The target is a profilin domain protein.

Target sequence: MKPKKISKDDLESLITGVQSQSIEAVGNYLYKGFRIQISKYNLSGAERVQLLYQKRRNNGLCIVCGTKVSKKNPSSGKPYRLCERHRKSIDQKK

Starting minibinder: QPPPYPVLPVLIASAKIGRAFKFIITAESEKDIEEAKRLMIELAKRNKLDIFELVNGNLELIAVN

A model of the two together, with the target as the first chain:
Amino acid sequence: MKPKKISKDDLESLITGVQSQSIEAVGNYLYKGFRIQISKYNLSGAERVQLLYQKRRNNGLCIVCGTKVSKKNPSSGKPYRLCERHRKSIDQKK
Amino acid sequence: QPPPYPVLPVLIASAKIGRAFKFIITAESEKDIEEAKRLMIELAKRNKLDIFELVNGNLELIAVN
């Protein structure tokens, strides 16, 4: 299928459409020598959990409950992956 | 055989609400592929989309907004 030539403004509109869940963003496009194919993607349950954990970790949140983690691991210098409550819960389950 | 021109790893764009979208991007050169990646990250930032690479069945966050 021949891709539709688009301008930069068209590309920005497509990305805005992706953010707003517009099916009209789906298609095959050509922008400045880049061929861009956009389709809907159904995340699996495992993929949804993976995305949630990565977003929480990146935002300094407990991966289990989403509360802010302010305490840093002194060994790594990075914030703990878990809040105090969930960190204690894991230690007790040893 | 590899494809005749370079392809960016499959990108998954996720908004706060709703479903994800898959982007398959090809370019004429490896340099152009890197520029396409930078462009996608910039556009995702402007539109508050998270971008993940799908590599060997794993998602890896490359932009969060």

All structures and binding outcomes described here were predicted by computer, not measured.

## Step 1: A15P, K22L

Swapping in A15P and K22L gave a better predicted binder, which became the parent sequence. On binder strand 2, L22 kept lysine's backbone pairing with target S39 and its packing against Y41, whose ring may prefer an uncharged neighbour. In a binder loop, P15 gave up alanine's contact with target Q19. Neither swap can be credited alone.

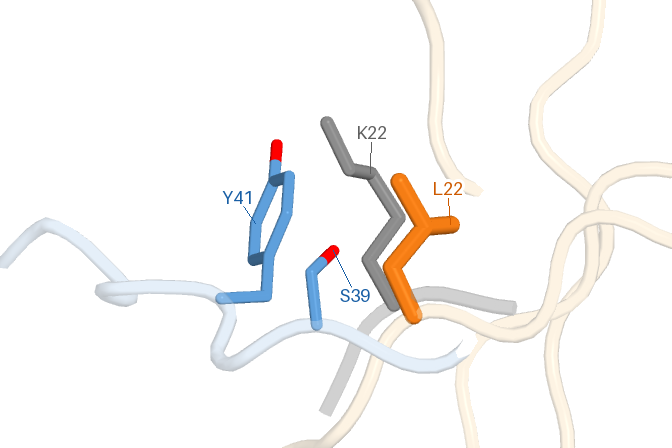
K22L beside target S39 and Y41, with the old side chain gray, the new one orange and target residues blue. Only one of the repeated predictions is pictured each time, with dashes for its possible hydrogen bonds; the text goes by what most predictions agree on, which may be fewer bonds.

## Step 2: A13P, R19W, A36V, R46K

With A13P, R19W, A36V and R46K, predicted binding stayed about level. Binder P13 reached target L51 and W19 reached K40, but binder F21 lost target Q21 and K40, so gains and losses may have cancelled. The swaps were dropped.

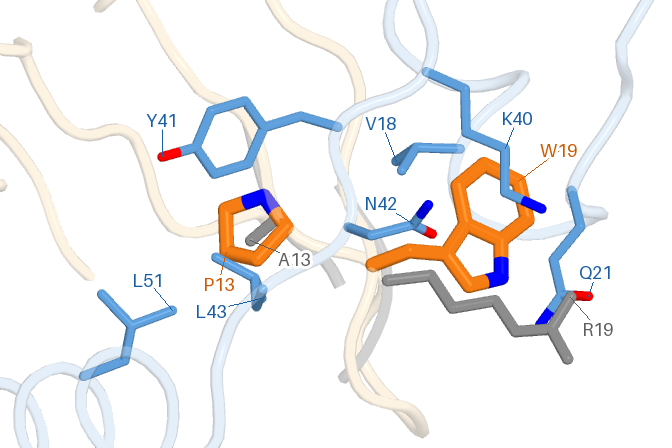
R19W and A13P with target V18, Q21, K40 and L51.

## Step 3: R19F, T26M, A36F, L43N

R19F, T26M, A36F and L43N made a poorer predicted binder and were discarded. On the binder helix, L43 had covered target L11, E12 and I15, whereas polar asparagine touched only I15. Lost hydrophobic cover may have outweighed the wider packing of binder F36 around target F34.

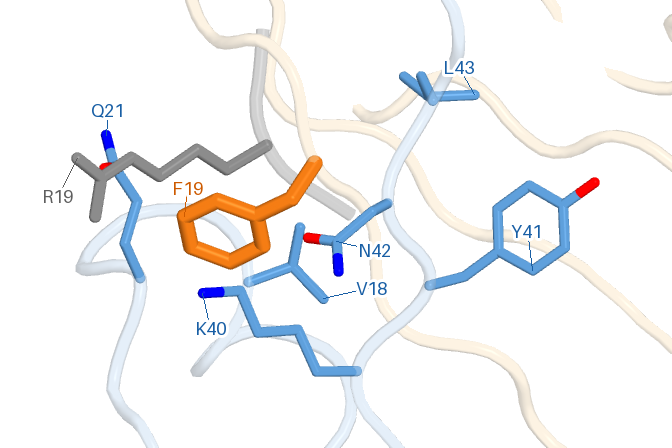
R19F near target Q21 and K40.

## Step 4: I12V, F23M, L49A, L59E

A far poorer predicted binder came from I12V, F23M, L49A and L59E. It could not be placed reliably, so its contacts are unknown. In the parent sequence, I12, F23 and L49 all met target I15, and trimming them together plausibly hollowed out that hydrophobic cluster.

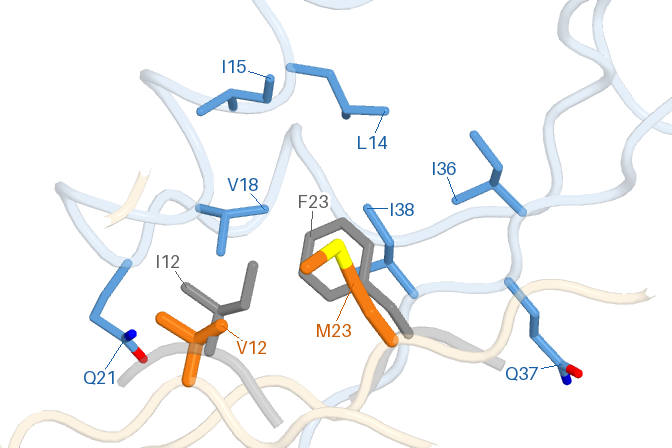
F23M and I12V with target I15, V18 and I38.

## Step 5: S14D, R46K

The pair S14D and R46K made little predicted difference and was not kept. Binder D14 settled against target Q19. K46 preserved the salt bridge to target E12 without arginine's closeness to the positive K8, yet no net benefit followed.

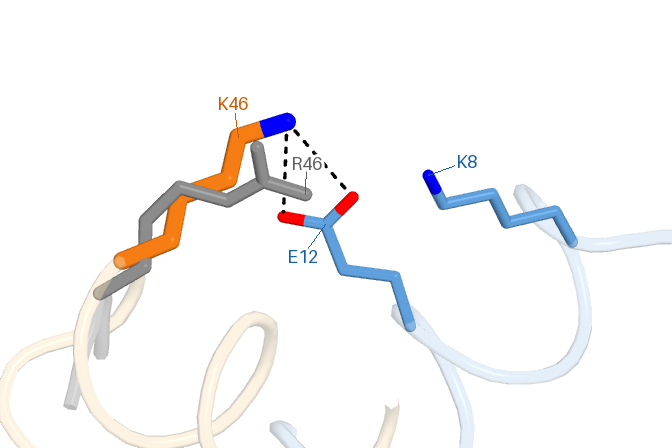
R46K beside target K8 and E12.

## Step 6: I12T, F21N, F23Y, I24K

Combining I12T, F21N, F23Y and I24K produced a much poorer predicted binder, with no trustworthy bound arrangement. Binder F21 had lain against target V18, A25 and I38, and F23 against I15 and I38. Polar groups probably suited this greasy surface badly.

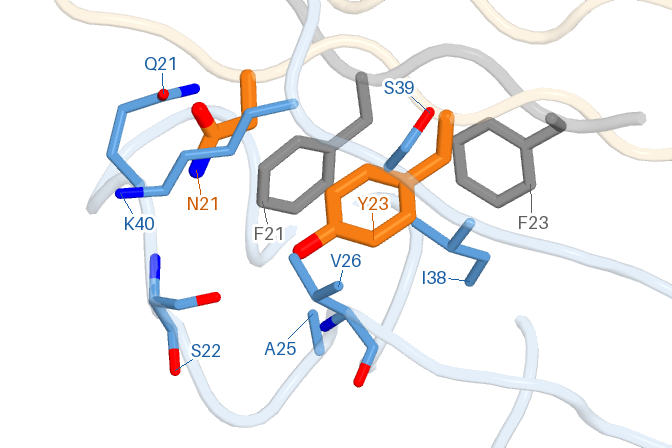
F23Y and F21N, laid onto the earlier design's pose, near target Q21, A25, I38 and K40.

## Step 7: L11E, D32N, E35D, E60D

The variant carrying L11E, D32N, E35D and E60D was also a far poorer predicted binder. On binder strand 1, glutamate lost the packing L11 had made on target Y41, while the shorter D35 on the helix only grazed target F34. Uncovering these aromatic rings may have contributed.

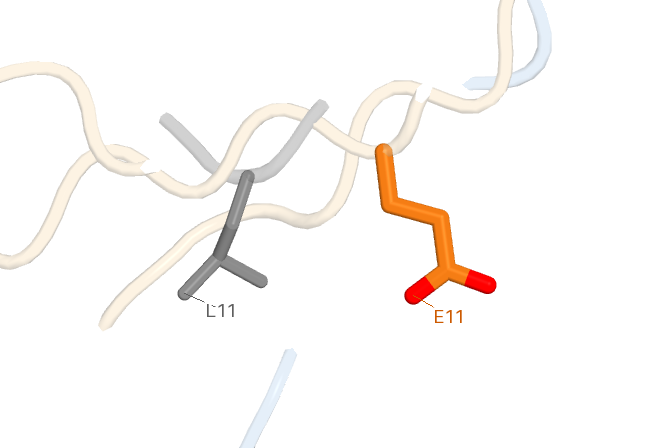
L11E, with the old binder laid onto the new pose and no target residue near enough to draw.

## Step 8: F21M, T26V

Predicted binding hardly moved with F21M and T26V, so the parent sequence stayed. Flexible, hydrophobic M21 retained most of phenylalanine's target partners, including V18 and I38. Binder V26 kept the pairing with target R35, which runs through the backbone.

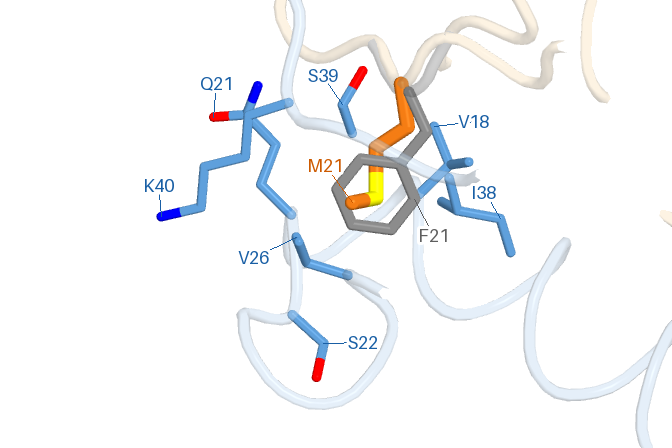
F21M among target V18, Q21, I38 and K40.

## Step 9: I25T, L39R, N47H, L59M

Together, I25T, L39R, N47H and L59M yielded a much poorer predicted binder. Binder T25 lost target F34. L39 had packed against target K8 and Y31, but arginine only brushed Y31, perhaps repelled by the lysine. Added contacts from binder H47 and M59 did not compensate.

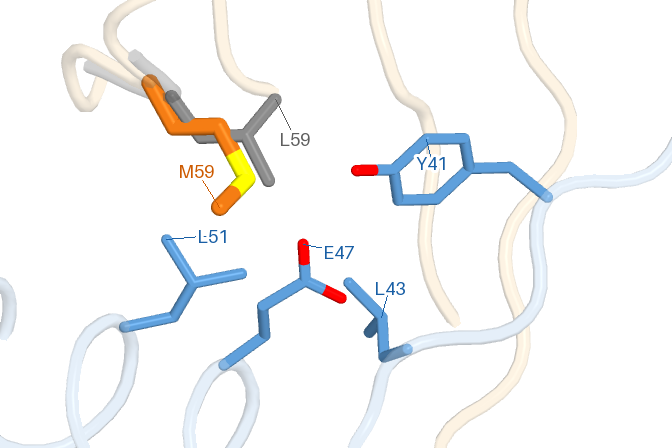
L59M near target E47 and L51.

## Step 10: I12V, F21D, L22T, D32Y

I12V, F21D, L22T and D32Y left a far poorer predicted binder. Binder D21 formed a salt bridge with target K40 but abandoned A25 and I38, and T22 no longer packed against target Y41. The charge pair probably could not repay the lost hydrophobic burial.

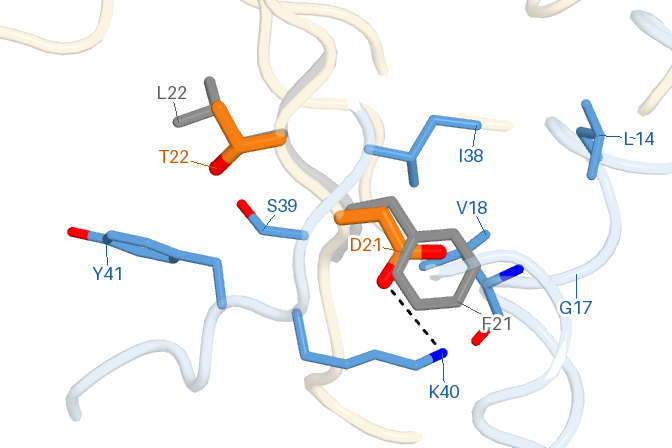
F21D and L22T with target V18, I38, K40 and Y41.

## Step 11: I17K, F21M, T26V, R46K

After I17K, F21M, T26V and R46K, the design was a much poorer predicted binder. Binder loop residue K17 lost isoleucine's packing on target Q19, and M21 held only V18 and I38. The other swaps had been tolerated in steps 5 and 8, which pointed to I17K or the combination.

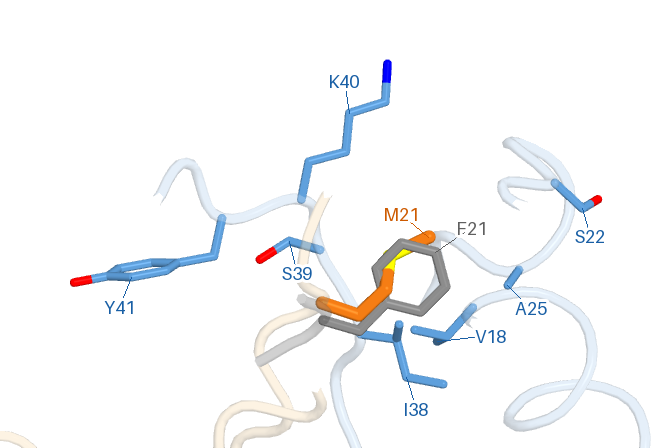
F21M near target V18, A25 and I38.

## Step 12: A13V, R19H, F21M, L22F

A13V, R19H, F21M and L22F gave a better predicted binder, the new parent sequence. Binder H19 hydrogen-bonded to the backbone of target Q19 and lay against S20 and Q21, where arginine had met only Q21. M21 kept V18 and I38 covered, F22 offered target Y41 an aromatic partner, and V13 made only glancing contacts. The new bond and ring packing are plausible contributors, though neither was isolated.

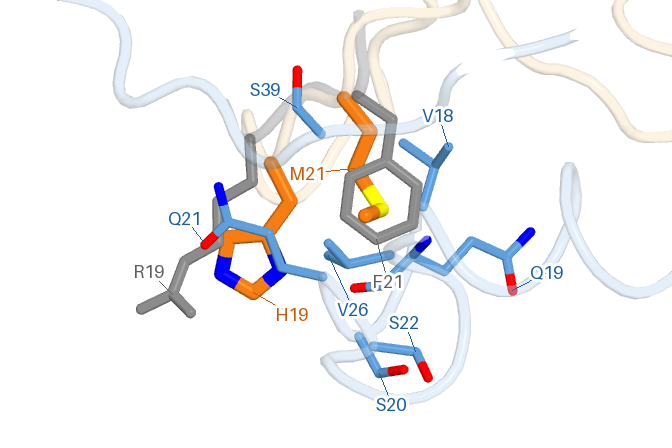
F21M and R19H with target V18, Q19, S20 and Q21.

## Step 13: G18V, H19F, M21R, L49I

Neither a better nor a poorer predicted binder emerged from G18V, H19F, M21R and L49I, and none was kept. Binder R21 still packed against target V18 and I38 while hydrogen-bonding to the backbone of Q21 and S22, so its long stem apparently stood in for methionine. Binder F19 lost histidine's hydrogen bond, and I49 stayed on target I15.

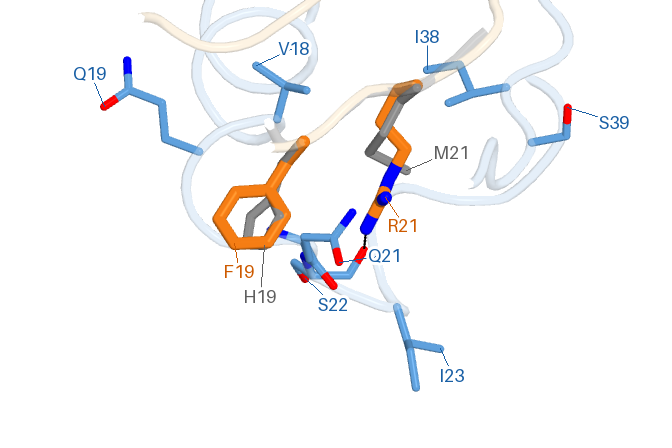
M21R and H19F with target V18, Q19, Q21, S22 and I38.

## Step 14: I17K, I24S

I17K with I24S roughly matched the parent sequence in predicted binding and did not replace it. Binder S24 maintained backbone pairing with target Q37. Binder I17 was already marginal to this interface, which may explain why lysine was tolerated here.

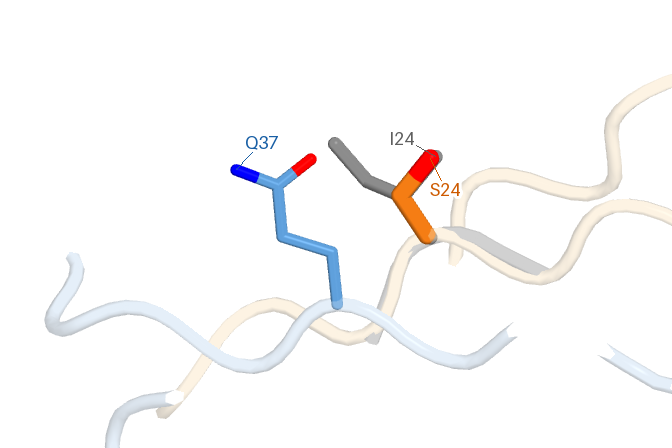
I24S beside target Q37.

## Step 15: D32N, L39Q, L43F, E60I

The set D32N, L39Q, L43F and E60I gave a comparable predicted binder and was left behind. Binder Q39 hydrogen-bonded to target Y31, and F43 kept L11, E12 and I15 covered while reaching K8. Unlike asparagine in step 3, phenylalanine seemed large and hydrophobic enough to replace leucine.

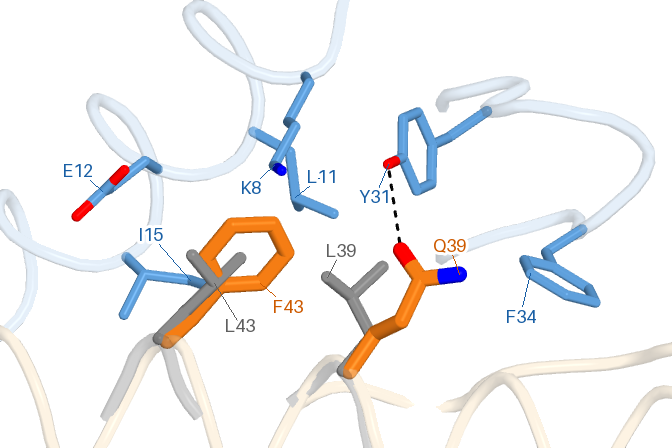
L43F and L39Q with target K8, L11, E12, I15 and Y31.

## Step 16: M21A, A27F, A44N, R46K

Introducing M21A, A27F, A44N and R46K resulted in a far poorer predicted binder. Binder A21 touched only target K40, losing V18 and I38, and the binder shifted so that F22 paired with the backbone of target Y41. Losing a long anchoring side chain may have let the strand slide.

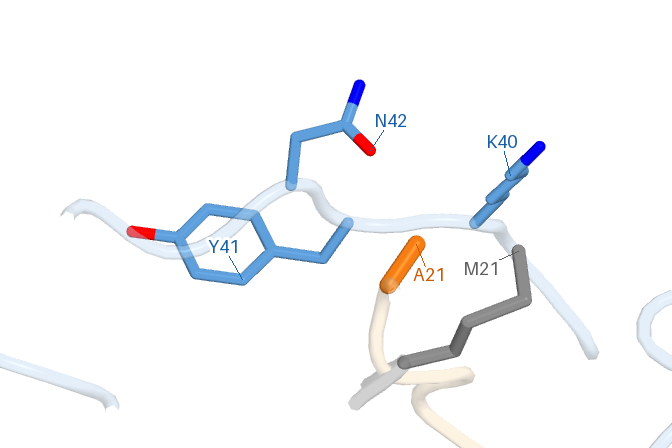
M21A, with the old binder laid onto the new pose, near target K40, Y41 and N42.

## Step 17: A20L, F22K, A27G, L49K

A20L, F22K, A27G and L49K added up to a much poorer predicted binder. Binder G27 lost target F34, while K22 still met target Y41 and K49 still met I15. The contacts explain the size of the drop poorly, though charge beside hydrophobic surfaces and a looser loop could both be costly.

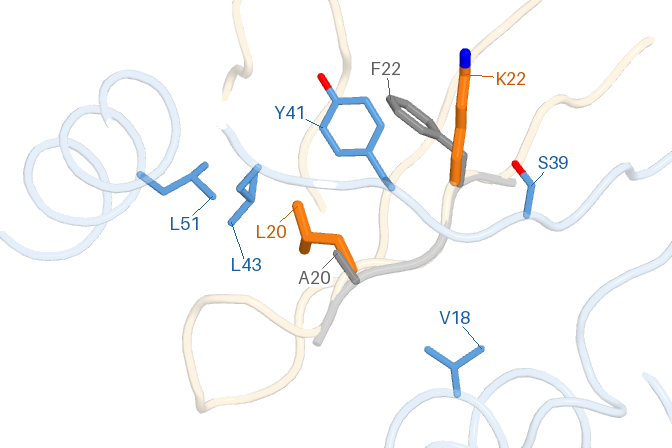
A20L and F22K with target S39, Y41 and L43.

## Step 18: T26I, A36P

The prediction was essentially unchanged by T26I and A36P, and the parent sequence stood. Binder I26 kept its backbone pairing and added packing on target R35 and Q37. P36 still met target F34, although proline can strain a helix.

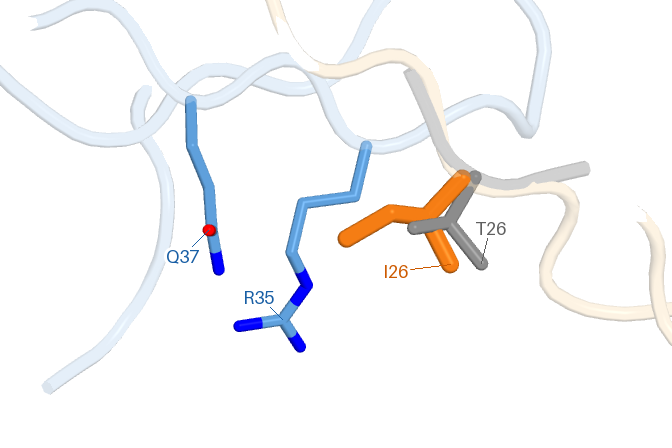
T26I beside target R35 and Q37.

## Step 19: L49A, D50T

L49A and D50T made a poorer predicted binder. In the binder loop, alanine scarcely reached target I15 and lost Q19. On strand 3, T50 replaced the salt bridge to target K55 with a hydrogen bond. Either loss could account for the decline.

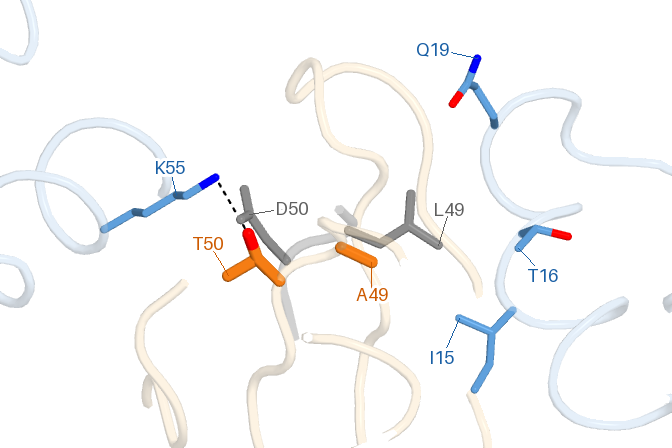
L49A and D50T with target I15, Q19 and K55.

## What the predictions favor

The best design came from step 12 and differed from the start by A13V, A15P, R19H, F21M and K22F.

Final sequence: QPPPYPVLPVLIVSPKIGHAMFFIITAESEKDIEEAKRLMIELAKRNKLDIFELVNGNLELIAVN

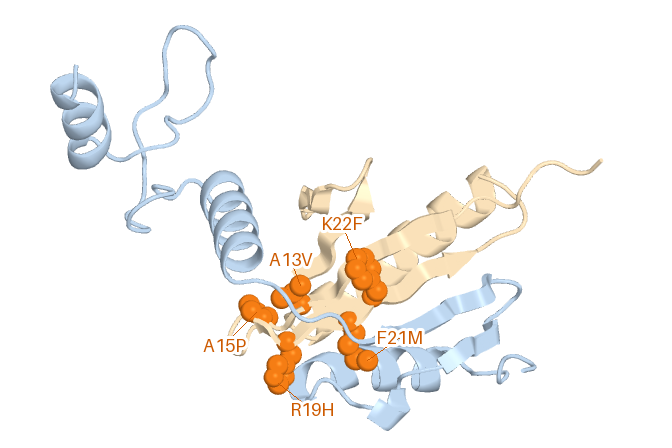
The whole final complex, with the target pale blue, the binder pale orange and side chains that differ from the start as orange spheres.

The predictions favor a binder strand whose positions 20, 22, 24 and 26 pair with the backbone of target Y41, S39, Q37 and R35. Side chains at 24 and 26 had some freedom, while both improvements included a hydrophobic residue at 22, against target Y41. Binder position 21 appeared to need a long side chain reaching target V18 and I38, as phenylalanine, methionine and arginine did. Histidine at 19 supplied a hydrogen bond but seemed replaceable.

Around that strand, the favored designs kept hydrophobic residues at binder 12, 23, 43 and 49 over target I15. They also kept binder L11 on target Y41, I25 and A27 by target F34, and D50 opposite target K55.

The predictions argue against small or short polar residues at 21, and against shrinking or charging the hydrophobic contacts, even in exchange for a new hydrogen bond or salt bridge. Since every step combined swaps, these preferences remain inferences.